The target is ribosomal processing cysteine protease Prp.

Target sequence: MINVEITERSIRLSGHACRKASDGIDRACAAVSALTCSLINSLQDLTHDRVQAMAESGMTVIRWENLSDGGKLLVDSWFLGLTDVNREYNCIEFQK

Starting binder: SKLSDYEIAVLVAYGGSLAALARRGKRATPEQKARHRRNFALVTGLSPEEVDRIYDRVRARLQ

All structures and binding effects here are computed rather than measured.

## Mutant 1

Problem: Binder D5 lies against target I25 and D26, hydrogen-bonding to D26's backbone. Binder R35 touches target Q44 and salt-bridges to D45. What do D5Y and R35M do to predicted affinity?

Solution: They reduce it sharply, leaving no reliable binding arrangement. Lost polar contacts may contribute. The starting binder remains the template, the best design so far.

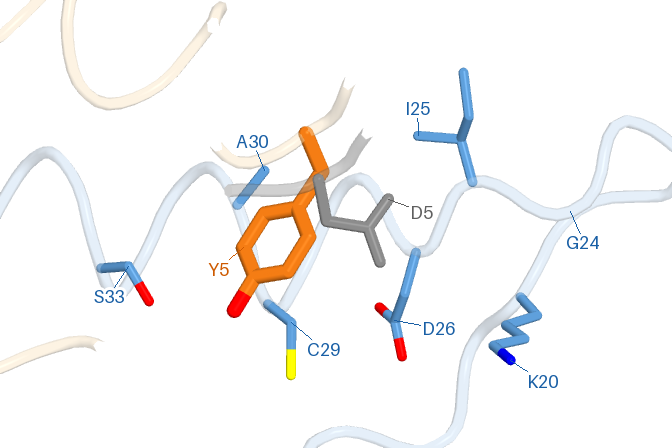
D5Y near target I25 and D26, with the old side chain gray, the new one orange and target residues blue. Dashes in these pictures mark polar contacts in a single prediction; some don't hold up in repeat predictions, and the text doesn't count them.

## Mutant 2

Problem: Binder loop residue K26 has no steady target contact. Is K26E likely to strengthen binding?

Solution: Yes, predicted binding improves, and K26E joins the template. E26 also lacks steady contact, but binder K2 gains packing against target D23, and binder R24 hydrogen-bonds to target L46's backbone. The charge reversal may act indirectly.

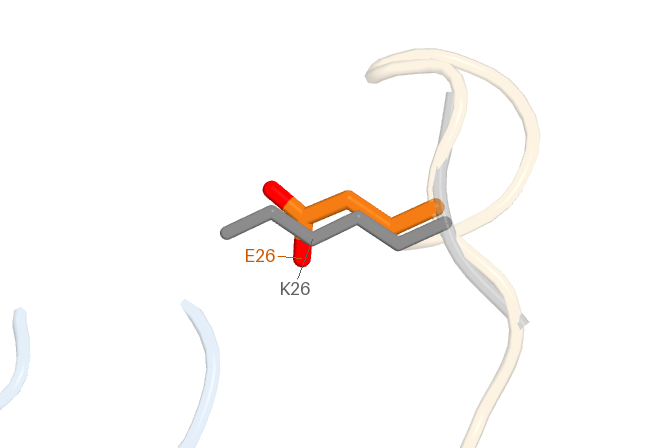
K26E, with no target residue close enough to draw.

## Mutant 3

Problem: In binder helix 2, R35 meets target Q44 and D45, while V43 nestles against target S33, T36 and C37. Do R35T and V43L weaken or strengthen the modelled grip?

Solution: They weaken it greatly, and no dependable complex emerges. Leucine may fit V43's niche poorly, though neither swap is isolated.

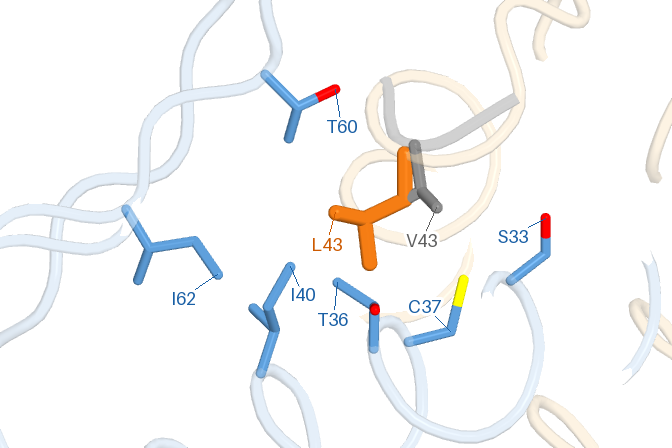
V43L overlaid on the template's pose, near target S33, T36 and C37.

## Mutant 4

Problem: Binder H36 touches target N41 and hydrogen-bonds to D45. Binder L42 covers target A53, M54 and A55, with a backbone hydrogen bond to T60. Do H36R and L42E reduce the predicted hold?

Solution: Yes, severely, and the binder's placement becomes uncertain. Pressing charged glutamate against a largely nonpolar strand is plausibly costly.

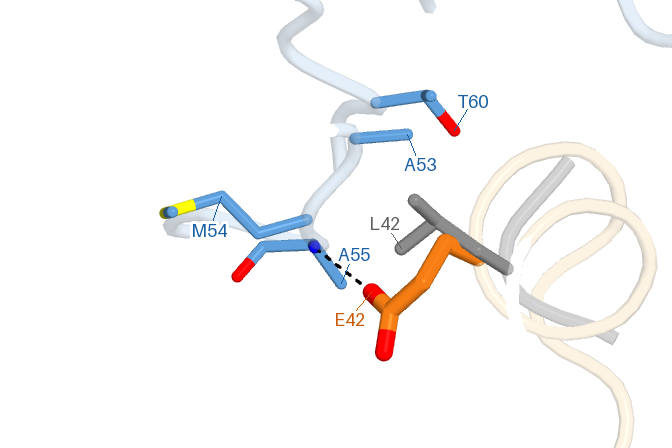
L42E beside target A53, M54, A55 and T60.

## Mutant 5

Problem: Binder H36 meets target N41 and D45, and binder V43 meets target S33, T36 and C37. What do H36N and V43I do to computed affinity?

Solution: They reduce it. N36 still touches target N41 but loses the D45 bond, while I43 additionally reaches target I40. Binder S17's hydrogen bond to target N41 also disappears, so polar losses may outweigh the extra packing.

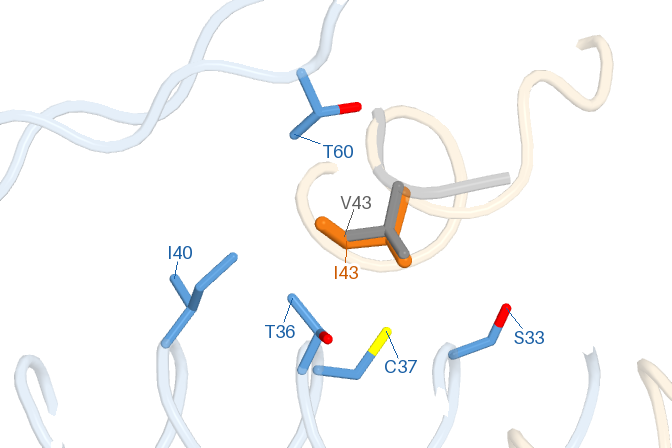
V43I among target S33, T36, C37 and I40.

## Mutant 6

Problem: Binder I8 touches target I25 and A30. Binder N39 rests against target I40 and hydrogen-bonds to N41 and Q44. Are I8A and N39D likely to strengthen binding?

Solution: No, predicted binding is far weaker, without a trustworthy pose. Alanine offers less packing surface and aspartate lacks asparagine's hydrogen-bond donor; either could matter.

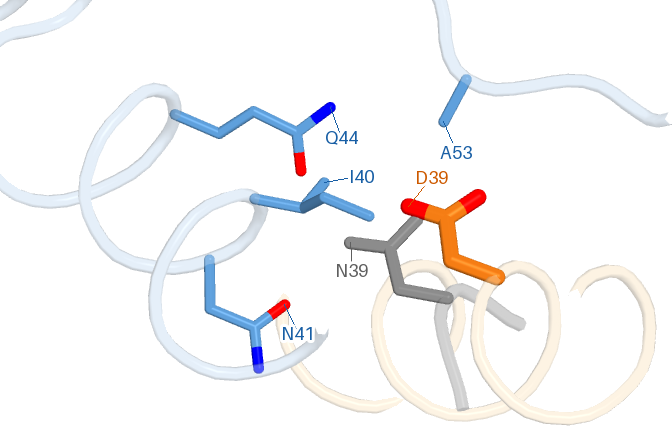
N39D overlaid on the template's pose, near target I40, N41 and Q44.

## Mutant 7

Problem: Binder V12 contacts target A34, and binder L42 covers the target's A53–A55 strand. Do V12A and L42E weaken or strengthen the predicted grip?

Solution: They weaken it drastically, leaving the interface unresolved. Both mutants containing L42E fare badly, suggesting that charge is unwelcome here, although each carries another swap.

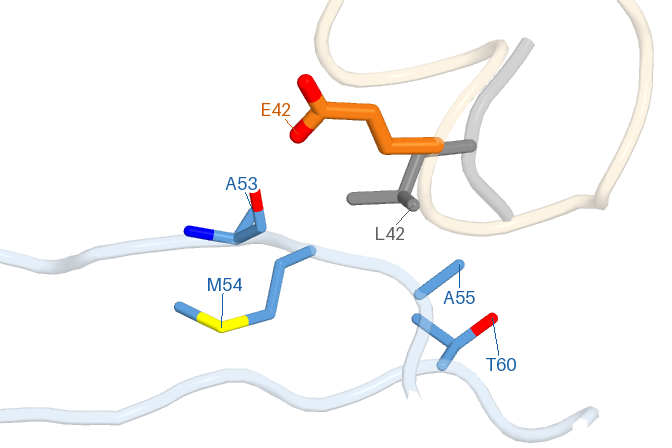
L42E overlaid on the template's pose, beside target A53, M54 and A55.

## Mutant 8

Problem: Binder N39 hydrogen-bonds to target N41 and Q44, while binder L42, a helical turn away, meets target A53–A55. Do N39W and L42Y reduce the modelled hold?

Solution: Yes, greatly, and no convincing arrangement remains. The bulky rings may crowd the interface and disrupt the amide's bonding pattern.

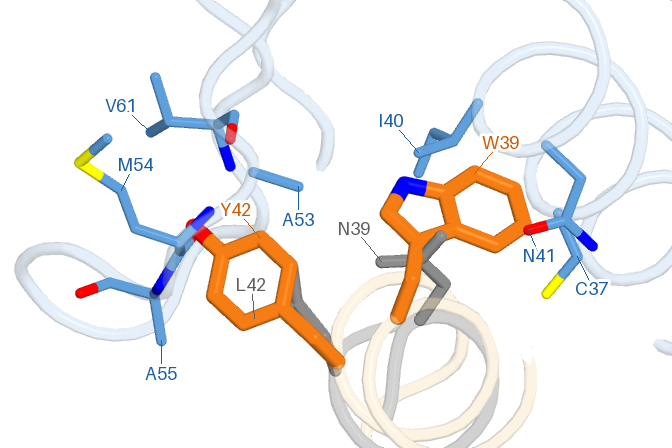
N39W and L42Y overlaid on the template's pose, near target I40, N41 and A53–A55.

## Mutant 9

Problem: Binder loop residue L3 grazes target I25, and binder R35 engages target Q44 and D45. What do L3G and R35V do to predicted affinity?

Solution: They reduce it. G3 has no steady contact, and V35 only brushes target Q44. Binder I8 and A9 lose contact with target A30, so flexible glycine may unsettle the start of helix 1.

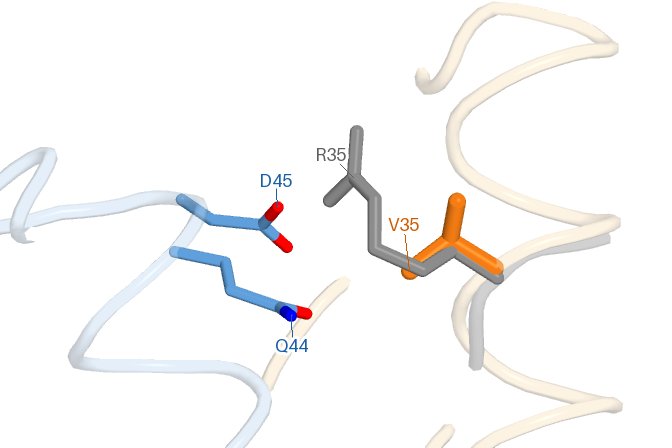
R35V near target Q44 and D45.

## Mutant 10

Problem: Binder R35 leans on target Q44 and pairs with negatively charged D45. Is R35N alone likely to strengthen binding?

Solution: No, the prediction is about neutral, and the template stays. N35 merely skims target N41 and Q44. The salt bridge appears dispensable here, perhaps because water competes for these charges.

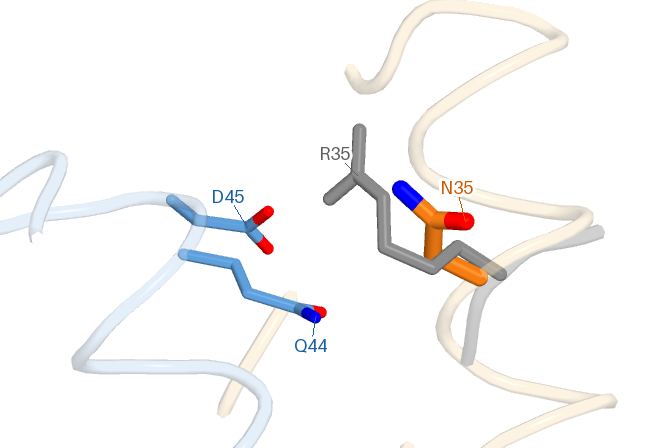
R35N near target Q44 and D45.

## Mutant 11

Problem: In binder helix 1, S17 hydrogen-bonds to target N41, while R23 has no steady contact. Do S17Y and R23A weaken or strengthen the computed grip?

Solution: They strengthen it greatly, and both enter the template. Y17 lies against target N41 and D45 and hydrogen-bonds to D45, while A23 remains uninvolved. Binder D5 and Y6 gain contacts with target R27 and A30, respectively. Tyrosine's broad ring and far-reaching hydroxyl plausibly explain the gain, though R23A may contribute.

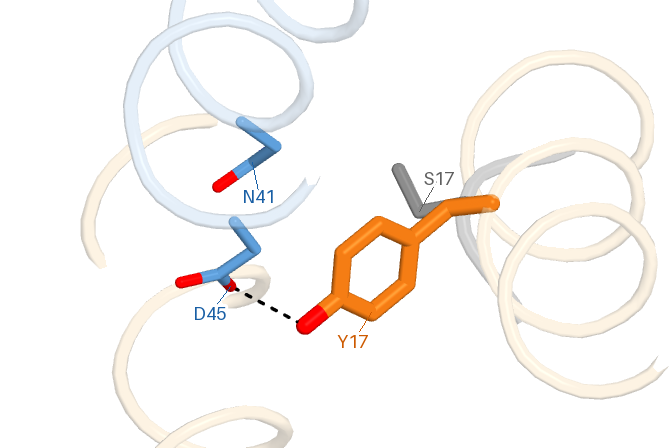
S17Y beside target N41 and D45.

## Mutant 12

Problem: Binder R24 touches target L46 and hydrogen-bonds to its backbone; binder H36 now hydrogen-bonds to target N41. Do R24Y and H36E reduce the predicted hold?

Solution: Yes, sharply, with no settled pose. Tyrosine may miss the backbone bond, and glutamate may be repelled by target D45.

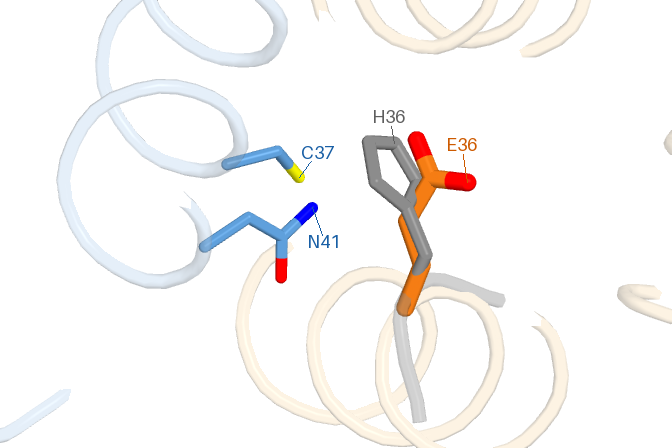
H36E near target C37 and N41.

## Mutant 13

Problem: Binder R35 and H36 touch and hydrogen-bond to target Q44 and N41, respectively. What do R35H and H36S do to modelled affinity?

Solution: They reduce it steeply, and contacts cannot be reliably assigned. Since R35N is tolerated, suspicion falls on serine's short reach at 36, without clearing R35H.

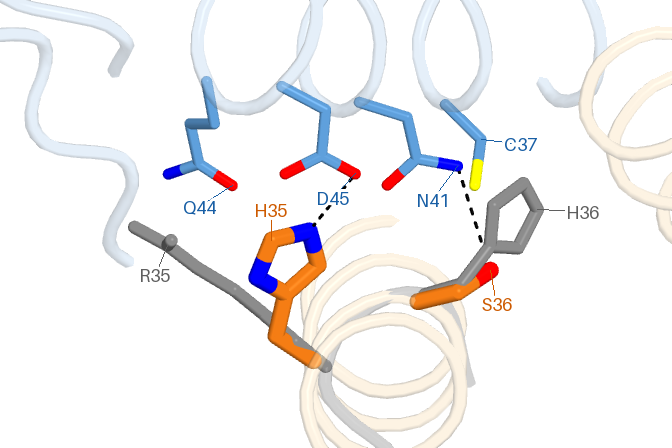
R35H and H36S near target C37, N41, Q44 and D45.

## Mutant 14

Problem: Binder R24 holds target L46 through packing and a backbone hydrogen bond. Is R24I likely to strengthen binding?

Solution: No, predicted binding falls dramatically, with no credible complex. This lone swap suggests that arginine's reach and hydrogen-bond donors matter, as isoleucine supplies neither.

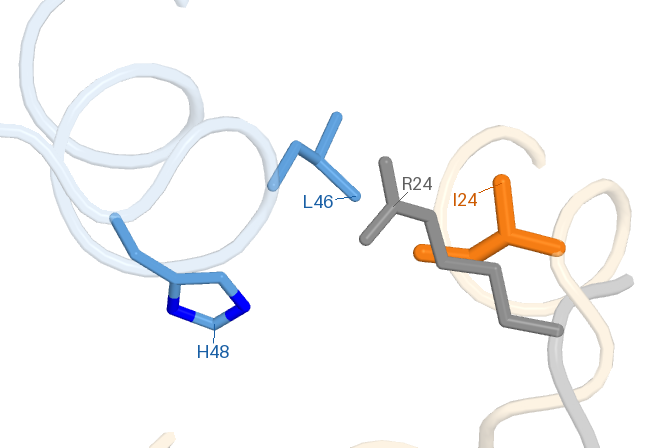
R24I near target L46 and H48.

## Mutant 15

Problem: The binder's own R27 and L46 sit in loops without steady target contacts. Do R27E and L46M weaken or strengthen the predicted grip?

Solution: They strengthen it, and both join the template. Neither new residue steadily touches the target, so contacts do not explain the gain.

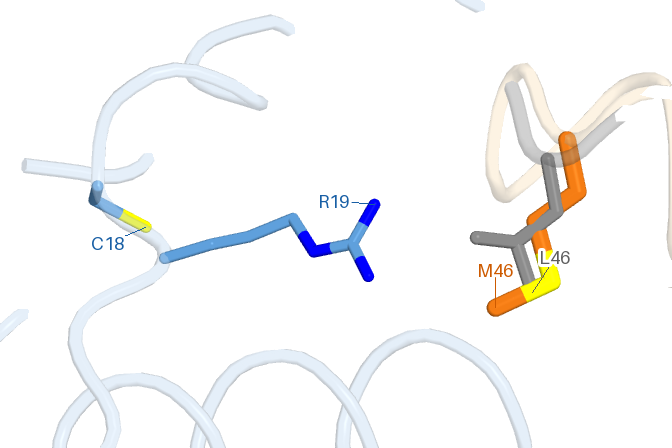
Binder L46M with target C18 and R19.

## Mutant 16

Problem: Binder L42 covers target A53–A55, and Y55 in binder helix 3 grazes target C37. Do L42I and Y55M reduce the computed hold?

Solution: Yes, greatly. I42 keeps the same partners, while M55 has no steady contact. Binder I8 and A9 gain packing, but binder D5 loses its salt bridge to target R27. Altered branching or loss of the ring may shift how the helices sit.

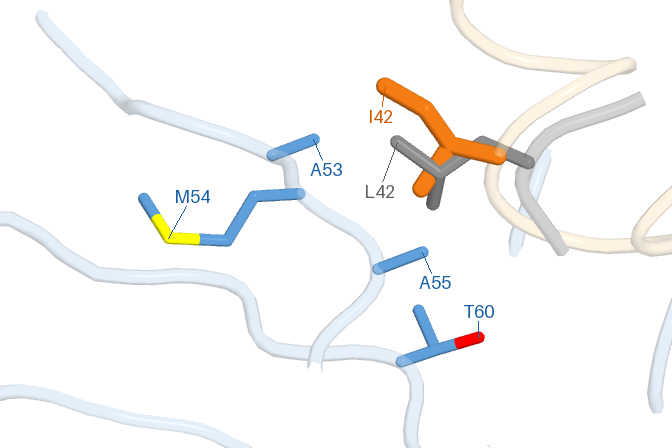
L42I beside target A53, M54, A55 and T60.

## Mutant 17

Problem: Binder R35 bonds with target Q44 and D45, and binder F40 presses against target C37. What do R35K and F40V do to predicted affinity?

Solution: They reduce it severely, leaving the pose uncertain. Lysine preserves the charge, so losing phenylalanine's large nonpolar surface seems the likelier cause.

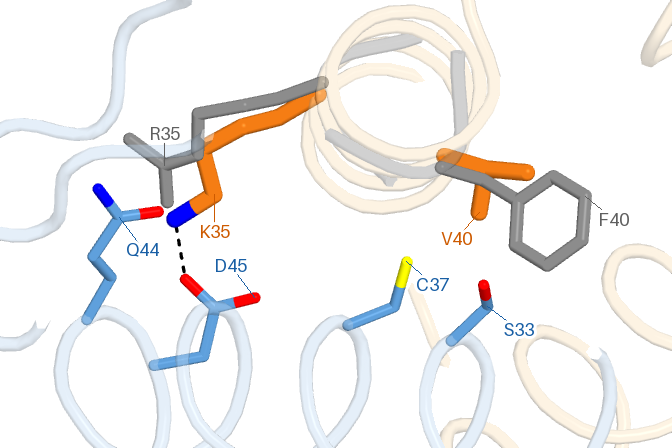
R35K and F40V near target S33, C37, Q44 and D45.

## Mutant 18

Problem: From binder helix 2, R35 hydrogen-bonds to target Q44 and salt-bridges to D45. Is R35P likely to strengthen binding?

Solution: No, predicted binding is much weaker. The binder adopts a different pose, with no steady contact from P35. Given that asparagine is tolerated, proline probably hurts by distorting the helix.

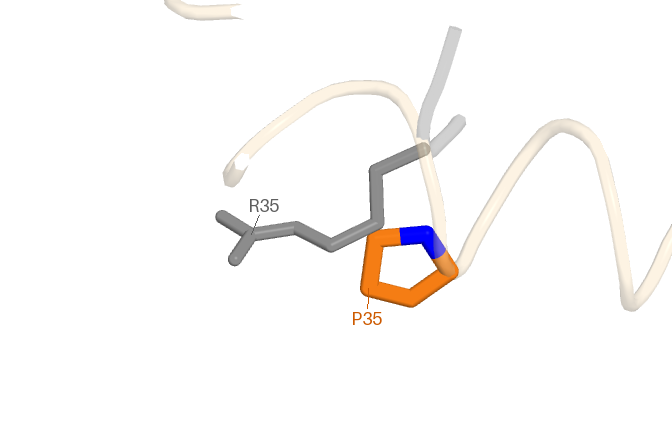
R35P with the old binder overlaid on the new pose and no target residue close enough to draw.

## What the predictions favor

The best design carries K26E, S17Y, R23A, R27E and L46M, and is predicted to bind far better than the start.

Final binder: SKLSDYEIAVLVAYGGYLAALAARGEEATPEQKARHRRNFALVTGMSPEEVDRIYDRVRARLQ

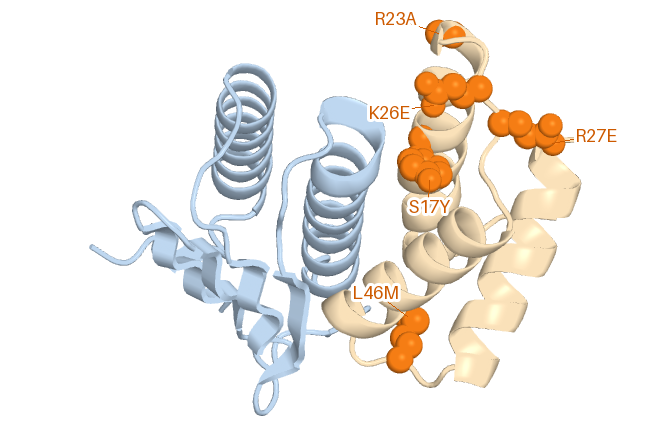
The final complex, with the target pale blue, the binder pale orange and side chains differing from the start as orange spheres.

The predictions favor hydrogen-bonding side chains along the target's N41–L46 stretch: tyrosine at binder position 17, arginine at 24, histidine at 36 and asparagine at 39. They also favor closely fitting nonpolar residues, with binder F40 on target C37, L42 on target A53–A55, and V43 on target S33 and T36. Glutamates in the binder loop at 26 and 27 accompany gains without direct contact.

Binder position 35 can give up its salt bridge for asparagine, but proline there is disfavored, as is isoleucine at 24. The predictions also discourage negative charge at 36, 39 or 42, aromatic bulk at 39 and 42, a smaller residue at 40 and a larger one at 43, although these lessons rest on paired swaps and are less certain.